# Side-chain swaps in a minibinder against a DUF6950 protein

The target is a DUF6950 domain-containing protein, and the sequence used here may represent just one domain of it. The site is a group of beta strands and neighboring loops.

Target sequence: MGLDSALLSFLAAQERKNWDPATLNCMLFPAAWAIWLGHRDPVENWRGAFASEAEYLAIVRAAGGCVPLMEAAAARINARALAVPVCGAVGVIGSPNNPERQFGAIFDGSRWLVRFTNRIGSMAARPLAIWSI

Starting binder, 80 residues: MTLEEIKQTLRDLLHLLGYPPVEEIYLEGNKLIARHKSYPVIFHIRDGIAGFWDEDLGLVYLDPEKDEYVLRFISKEEFN

Modelled complex:
């Protein structure tokens, strides 16, 4: 089963899950994909660290944005930084200037996928950091 | 996409971008207006594409052919 098939299976599984505010953050969607591929949990140390979006945003502000948080998570699984995305890569996309408008995403080969409240959707935005996993 | 699906997609996008909860989205002429409390977020429709300006993200719009949100970090001078 190739990487494309694994990603499609993962996305189908994520679509069946209800949205949960305690799990709504940019790191959890890419982290779930890493775990699906067999990696250790790259965000284990943040699970249970917040119970609301406000608490999540406070963690993001303290770190200086989603990029530093995702860098720390990527390091825990020895993910390699990329300049250009490939299918199955994870990244942070969004505003280079506002750390609260940076979104964890998975590249499907053509588009960046982001977890919205009710669905997984496509977003064309500036990639700020990219990793192979 | 139906109008109701577009409205729900816009609610999800505005929530993701940190806007206050939207009370209502409606058409007024060639604009979709997302109202929250005292002021609206206005999507200007041009050439069949609904978009709005965000001071941080630049032009934000939904591409209806791709069902894709587009966030362009361009100056207001480049916004046509």
């Amino acid at each position: 089963m190739g990487l494309d098939s694994a990603l499609l299976s993962f996305l189908a599984a994520q679509e069946r899950k209800n949205w949960d505010p305690a799990t709504l953050n940019c790191m959890l969607f890419p982290a779930a994909w890493a775990i699906w591929l067999g990696h250790r949990d790259p965000v284990e140390n943040w699970r249970g660290a917040f119970a609301s979006e406000a608490e999540y945003l406070a963690i993001v502000r303290a770190a200086g944005g989603c990029v530093p948080l995702m860098e720390a998570a990527a390091a825990r699984i020895n993910a390699r930084a990329l300049a250009v995305p490939v299918c199955g890569a994870v990244g942070v996309i969004g505003s280079p200037n506002n750390p609260e408008r940076q979104f964890g995403a998975i590249f499907d080969g053509s588009r960046w996928l982001v977890r919205f409240t009710n669905r997984i959707g496509s977003m064309a935005a500036r990639p700020l950091a990219i990793w192979s996993i | 996409m139906t109008l109701e699906e577009i409205k729900q997609t816009l609610r999800d996008l505005l929530h993701l971008l940190g806007y206050p909860p939207v009370e209502e989205i409606y058409l007024e002429g060639n604009k979709l207006i997302a109202r929250h409390k005292s002021y609206p977020v206005i999507f200007h429709i041009r050439d069949g594409i609904a978009g709005f300006w965000d001071e941080d993200l630049g032009l934000v719009y939904l591409d209806p052919e791709k069902d894709e949100y587009v966030l362009r970090f361009i100056s207001k001078e480049e916004f046509n």

Every structure and every effect on binding described here is predicted by computation rather than measured. Each variant is built from and compared with the current lead, the best design up to that point. Swaps always refer to binder residues.

## 1. Variant L17I

Problem: Does L17I, in helix 1, make a difference to the starting design?

Solution: The swap is predicted to be neutral, so the start remains the current lead. Isoleucine keeps leucine's size and hydrophobicity but branches closer to the backbone. Neither design can be placed reliably on the target, leaving no contacts to compare.

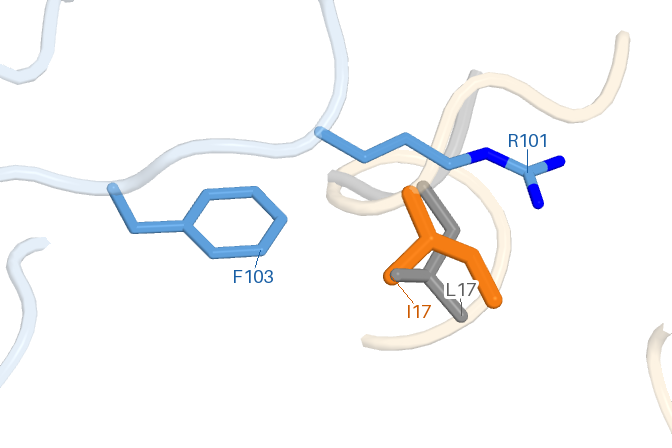
L17I with target R101 and F103, showing the old side chain in gray, the new one in orange and target residues in blue. The close-ups each come from a single predicted structure, whose polar contacts are dashed; the text follows the consensus of the predictions, so the two can differ.

## 2. Variant D12Y

Problem: What happens when D12Y replaces a small acid in helix 1 with an aromatic ring?

Solution: The variant underperforms in silico and is dropped. Tyrosine adds bulk and removes a charge, but the binding mode is uncertain both before and after, so no particular contact explains the result.

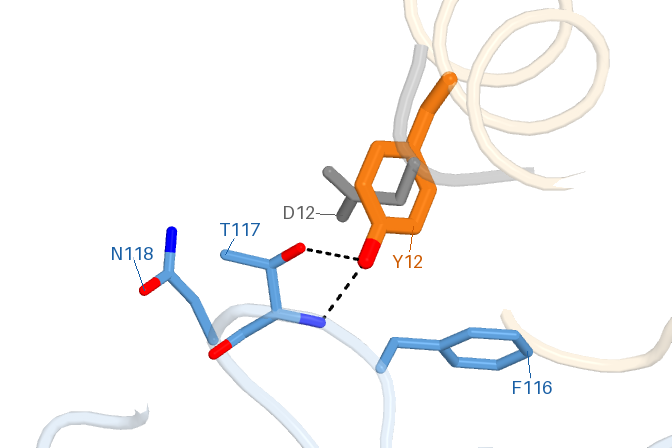
D12Y with target F116, T117 and N118.

## 3. Variant T9A

Problem: How does the design fare when T9A trims a helix 1 side chain?

Solution: It outperforms the start by a wide margin in silico and becomes the current lead. The binder now adopts a well-defined position, with A9 just grazing target R119. So light a contact suggests that the benefit comes from alanine's small size, or from its greater preference for helices than beta-branched threonine.

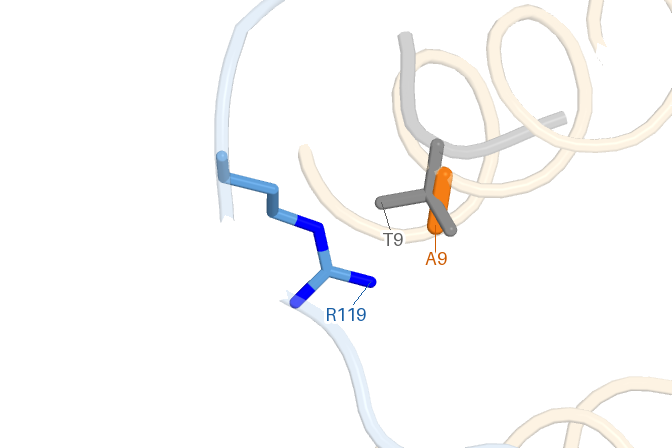
T9A with target R119.

## 4. Variant Q8T/V70L

Problem: Q8T/V70L shortens a side chain in helix 1 and lengthens one in strand 6. What follows?

Solution: The pair is predicted to be strongly deleterious and is discarded. Binder position 8 loses a faint contact with target N118, which binder D12 now meets. L70 rests against target A124 as valine does. These modest changes do not explain the large drop, and neither swap can be singled out.

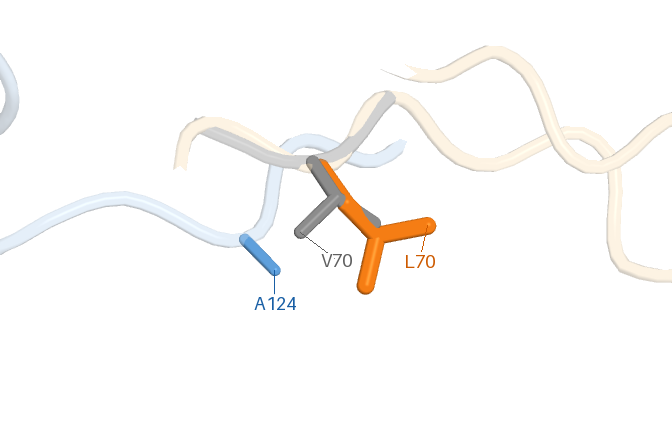
V70L with target A124.

## 5. Variant E68R

Problem: What is the effect of reversing a charge in strand 6 with E68R?

Solution: The variant underperforms severely in silico, and the current lead stands. Binder E68 hydrogen-bonds to target S122 and lies along target S122, M123 and A124. With arginine, the binder has no dependable placement. Repulsion from nearby target R111 is a plausible reason.

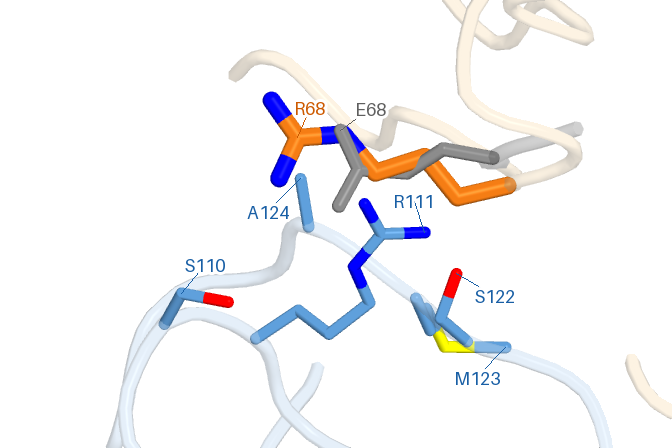
E68R with target R111, S122, M123 and A124.

## 6. Variant E23I/L71I

Problem: E23I/L71I puts isoleucine into strands 1 and 6. How does it compare?

Solution: The combination is predicted to be neutral and is not kept. Binder position 23 has no lasting target contact in either form. Like leucine, I71 sits against target M123 and A125 and shares a backbone hydrogen bond with target A124. Despite some contact changes elsewhere, this position appears to accept either aliphatic side chain.

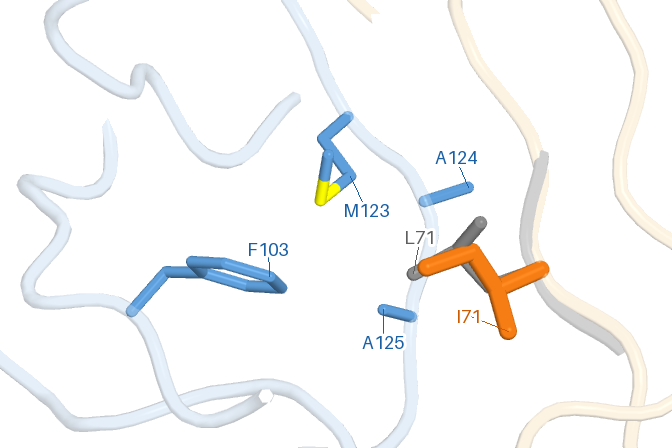
L71I with target F103, M123, A124 and A125.

## 7. Variant D54E/K66W

Problem: What comes of D54E/K66W, which lengthens an acid in strand 4 and puts tryptophan in a loop?

Solution: In silico it greatly underperforms the current lead and is set aside. Beforehand, binder D54 forms a salt bridge with target R101, and K66 makes a backbone hydrogen bond to target R111. Afterward, the binding mode is unresolved. The longer acid may misalign the bridge, or the bulky ring may fit poorly.

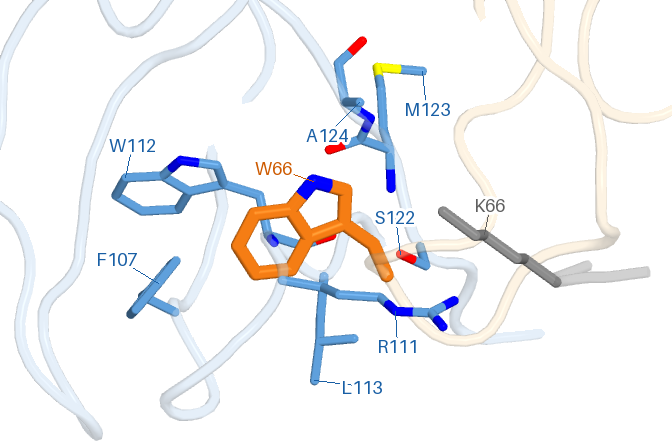
K66W, with the variant overlaid on the earlier design's pose, near target F107, R111, W112 and L113.

## 8. Variant D12E

Problem: D12E keeps a helix 1 charge but extends its reach. Does that matter?

Solution: The swap is predicted to be deleterious, so aspartate stays. E12 still leans on target F116 and adds a salt bridge to target R119. However, binder L17 loses contact with target F103, and binder Y69 with target M123. The lost hydrophobic packing may outweigh the new charge pair.

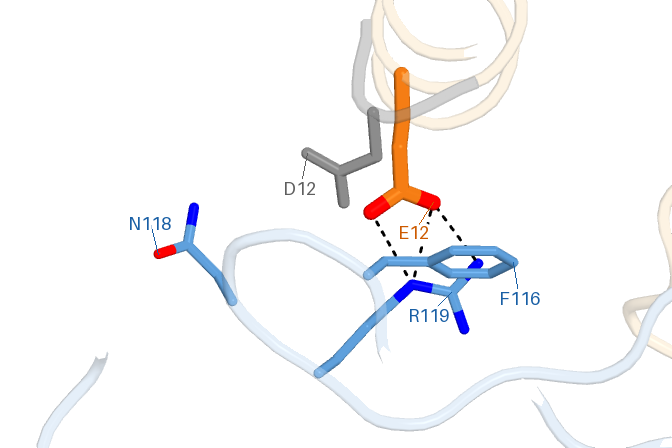
D12E with target F116, N118 and R119.

## 9. Variant Q8Y

Problem: How does helix 1 take to the aromatic swap Q8Y?

Solution: The predicted effect is neutral, leaving the current lead in place. Where glutamine only brushes target N118, tyrosine lies against it and forms a hydrogen bond. Binder D12 also gains contact with target N118, and binder Y69 with target R119. Extra contacts alone do not guarantee a better design.

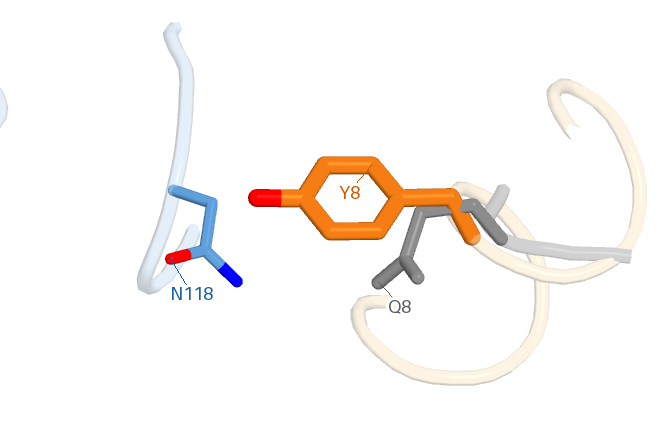
Q8Y with target N118.

## 10. Variant A9V/L16K

Problem: A9V/L16K brings a branched side chain and a positive charge into helix 1. What is the result?

Solution: The variant underperforms heavily in silico and is dropped. In the current lead, A9 skims target R119 and L16 nestles against target F103 and F116; the variant cannot be positioned reliably. Lysine probably suits that hydrophobic patch poorly, and valine may restore threonine-like crowding, but the two effects are not separated.

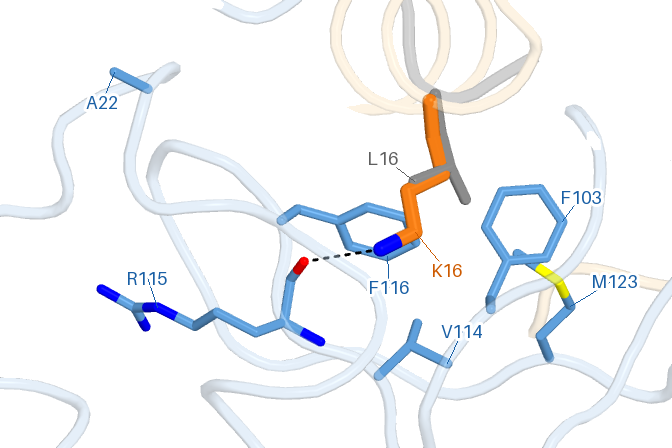
L16K with target F103, V114, F116 and M123.

## 11. Variant L71R

Problem: What does L71R, a hydrophobic-to-charged swap in strand 6, do?

Solution: It is predicted to be highly deleterious, and leucine is retained. L71 contacts target M123 and A125 and pairs its backbone with target A124, whereas R71 holds no stable contact. The binder shifts, gaining some packing elsewhere but losing polar links to target R111, R119 and S122. A nonpolar side chain here likely helps seat the strand.

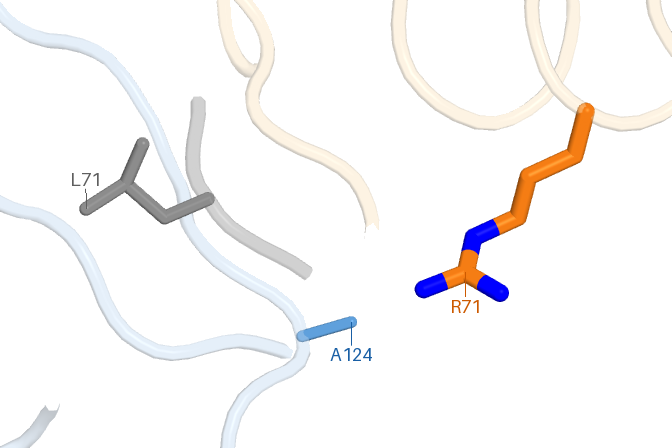
L71R, with the old binder overlaid on the new pose, near target A124.

## 12. Variant L17I/F73N

Problem: How does L17I/F73N fare, pairing a conservative helix 1 swap with a polar loop swap?

Solution: It outperforms the current lead in silico, and both swaps carry forward. I17 preserves leucine's backbone hydrogen bond to target R101 and its contact with target F103. Binder position 73 engages the target steadily in neither form, and binder Y69 loses a hydrogen bond to target R119. The contacts do not explain the gain. L17I alone is neutral in the starting design, but that different background cannot settle which swap matters here.

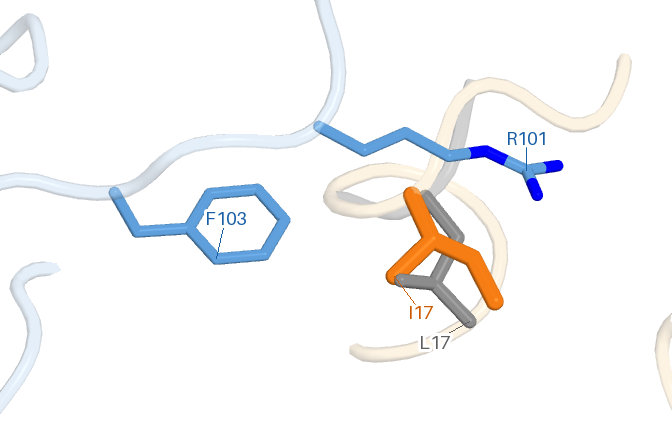
L17I with target R101 and F103.

## 13. Variant D56E/D67K

Problem: D56E/D67K lengthens a loop acid and reverses a strand 6 charge. Where does it land?

Solution: It underperforms by a large margin in silico and is not kept. Binder position 56 trades a hydrogen bond to target S95 and a salt bridge with target R101 for contacts with target N98. K67 loses aspartate's salt bridge with target R119 and merely grazes target S122. Losing both charge pairs probably contributes, in unknown shares.

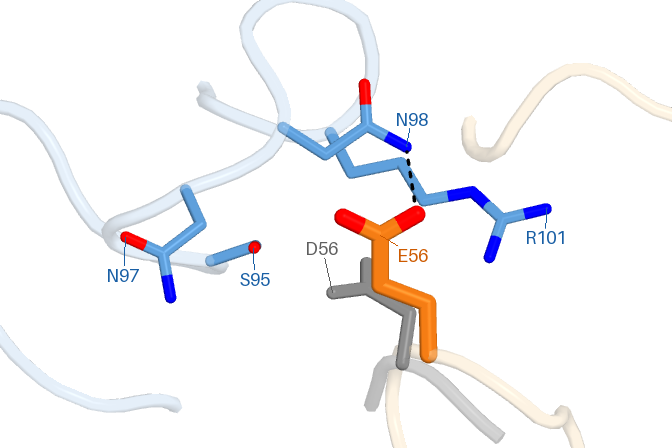
D56E with target S95, N97, N98 and R101.

## 14. Variant Y61A/E68L

Problem: What happens when Y61A/E68L removes a ring from strand 5 and a charge from strand 6?

Solution: The pair is predicted to be beneficial, and this variant becomes the current lead. L68 gives up glutamate's salt bridge with target R111 and hydrogen bond to target S122, but spreads across target R111, S122, M123 and A124. Binder Y69 regains its hydrogen bond to target R119, while some neighboring contacts lapse. Broader packing may help, although Y61A, with no persistent target contact before or after, could contribute indirectly.

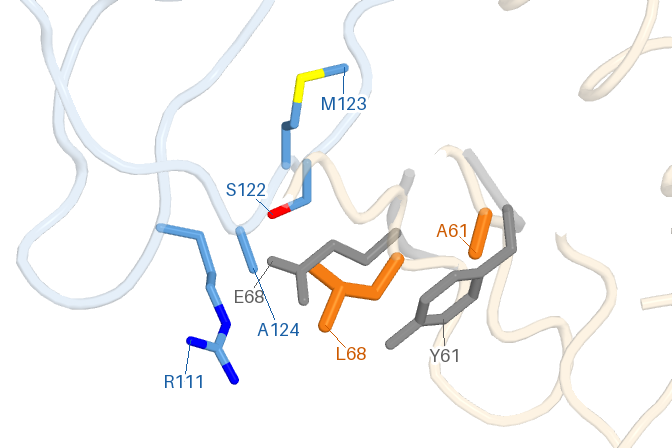
Y61A/E68L with target R111, S122, M123 and A124.

## 15. Variant L13F/D56L

Problem: L13F/D56L enlarges a helix 1 side chain and makes a loop residue nonpolar. What is the outcome?

Solution: A strongly deleterious effect is predicted, so the current lead holds. Binder L13 lightly touches target F116 and M123, while D56 bonds to target S95 and R101. The variant has no trustworthy binding mode. Leucine cannot reproduce aspartate's polar bonds, and phenylalanine may crowd the interface; either could be responsible.

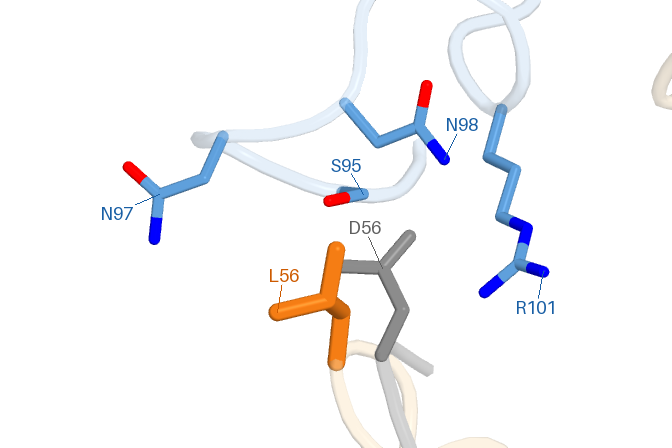
D56L with target S95, N97, N98 and R101.

## 16. Variant I17L/Y69E

Problem: How does the design respond to I17L/Y69E, which restores leucine in helix 1 and adds an acid to strand 6?

Solution: It underperforms sharply in silico and is discarded. Binder position 17 keeps its contacts. Y69 lies against target F116 and M123, hydrogen-bonds to target R119 and pairs its backbone with target S122 and A124. E69 sustains none of this, and the binder shifts, with L16 leaving target F103 and V114. The contacts point toward the lost tyrosine, though that swap is not tested alone.

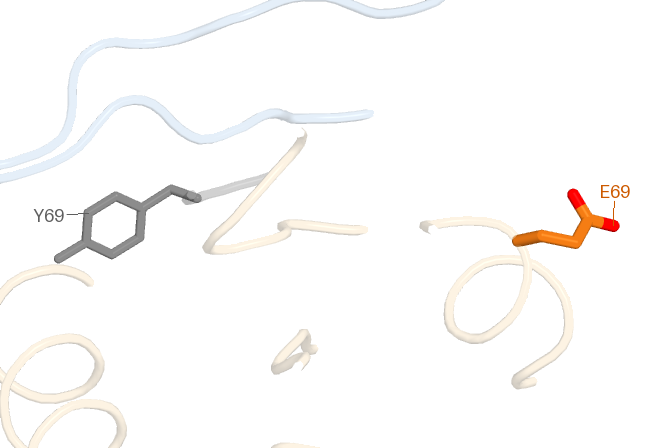
Y69E, with the old binder overlaid on the new pose and no target residue near enough to draw.

## 17. Variant D12T/Y19A

Problem: What results from D12T/Y19A, which removes a helix 1 charge and a loop ring?

Solution: Together the swaps are predicted to be severely deleterious, and neither is adopted. Binder D12 rests on target F116 and Y19 brushes target R101, but the variant's placement is uncertain. Threonine may fit the helix poorly, or tyrosine may support the loop; the contacts cannot decide between these.

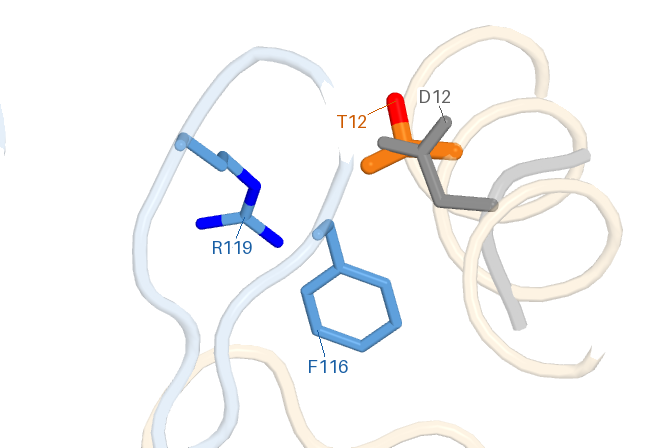
D12T, with the variant overlaid on the earlier design's pose, near target F116 and R119.

## The final lead

The best design overall is variant 14, which carries T9A/L17I/Y61A/E68L/F73N. It far outperforms the start in silico, and its interface is predicted with confidence.

Final sequence: MTLEEIKQALRDLLHLIGYPPVEEIYLEGNKLIARHKSYPVIFHIRDGIAGFWDEDLGLVALDPEKDLYVLRNISKEEFN

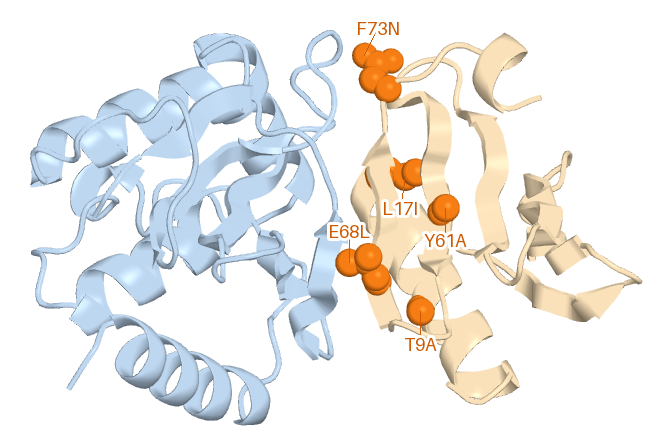
The whole final complex, with the target in pale blue, the binder in pale orange and side chains that differ from the start as orange spheres.

## What this target wants from a binder

The predictions favor a binder strand that pairs with the backbone of target S122 and A124 and covers target M123. On that strand, they favor leucine at 68, tyrosine at 69 and leucine or isoleucine at 71. In binder helix 1, they favor a small alanine at 9, aspartate at 12, and aliphatic residues at 16 and 17 that together cover target F103, V114 and F116.

Around this hydrophobic center, the favored design pairs short acids with arginines: binder D54 and D56 with target R101, and binder D67 with target R119. Binder L57 adds nonpolar contact with the target loop at G94 and S95.

The predictions argue against arginine at binder positions 68 and 71, threonine at 9, and glutamate or tyrosine at 12. Less certainly, because the evidence comes from paired swaps, they also disfavor charge at 16 or 69 and replacing the aspartates that bridge to the target's arginines.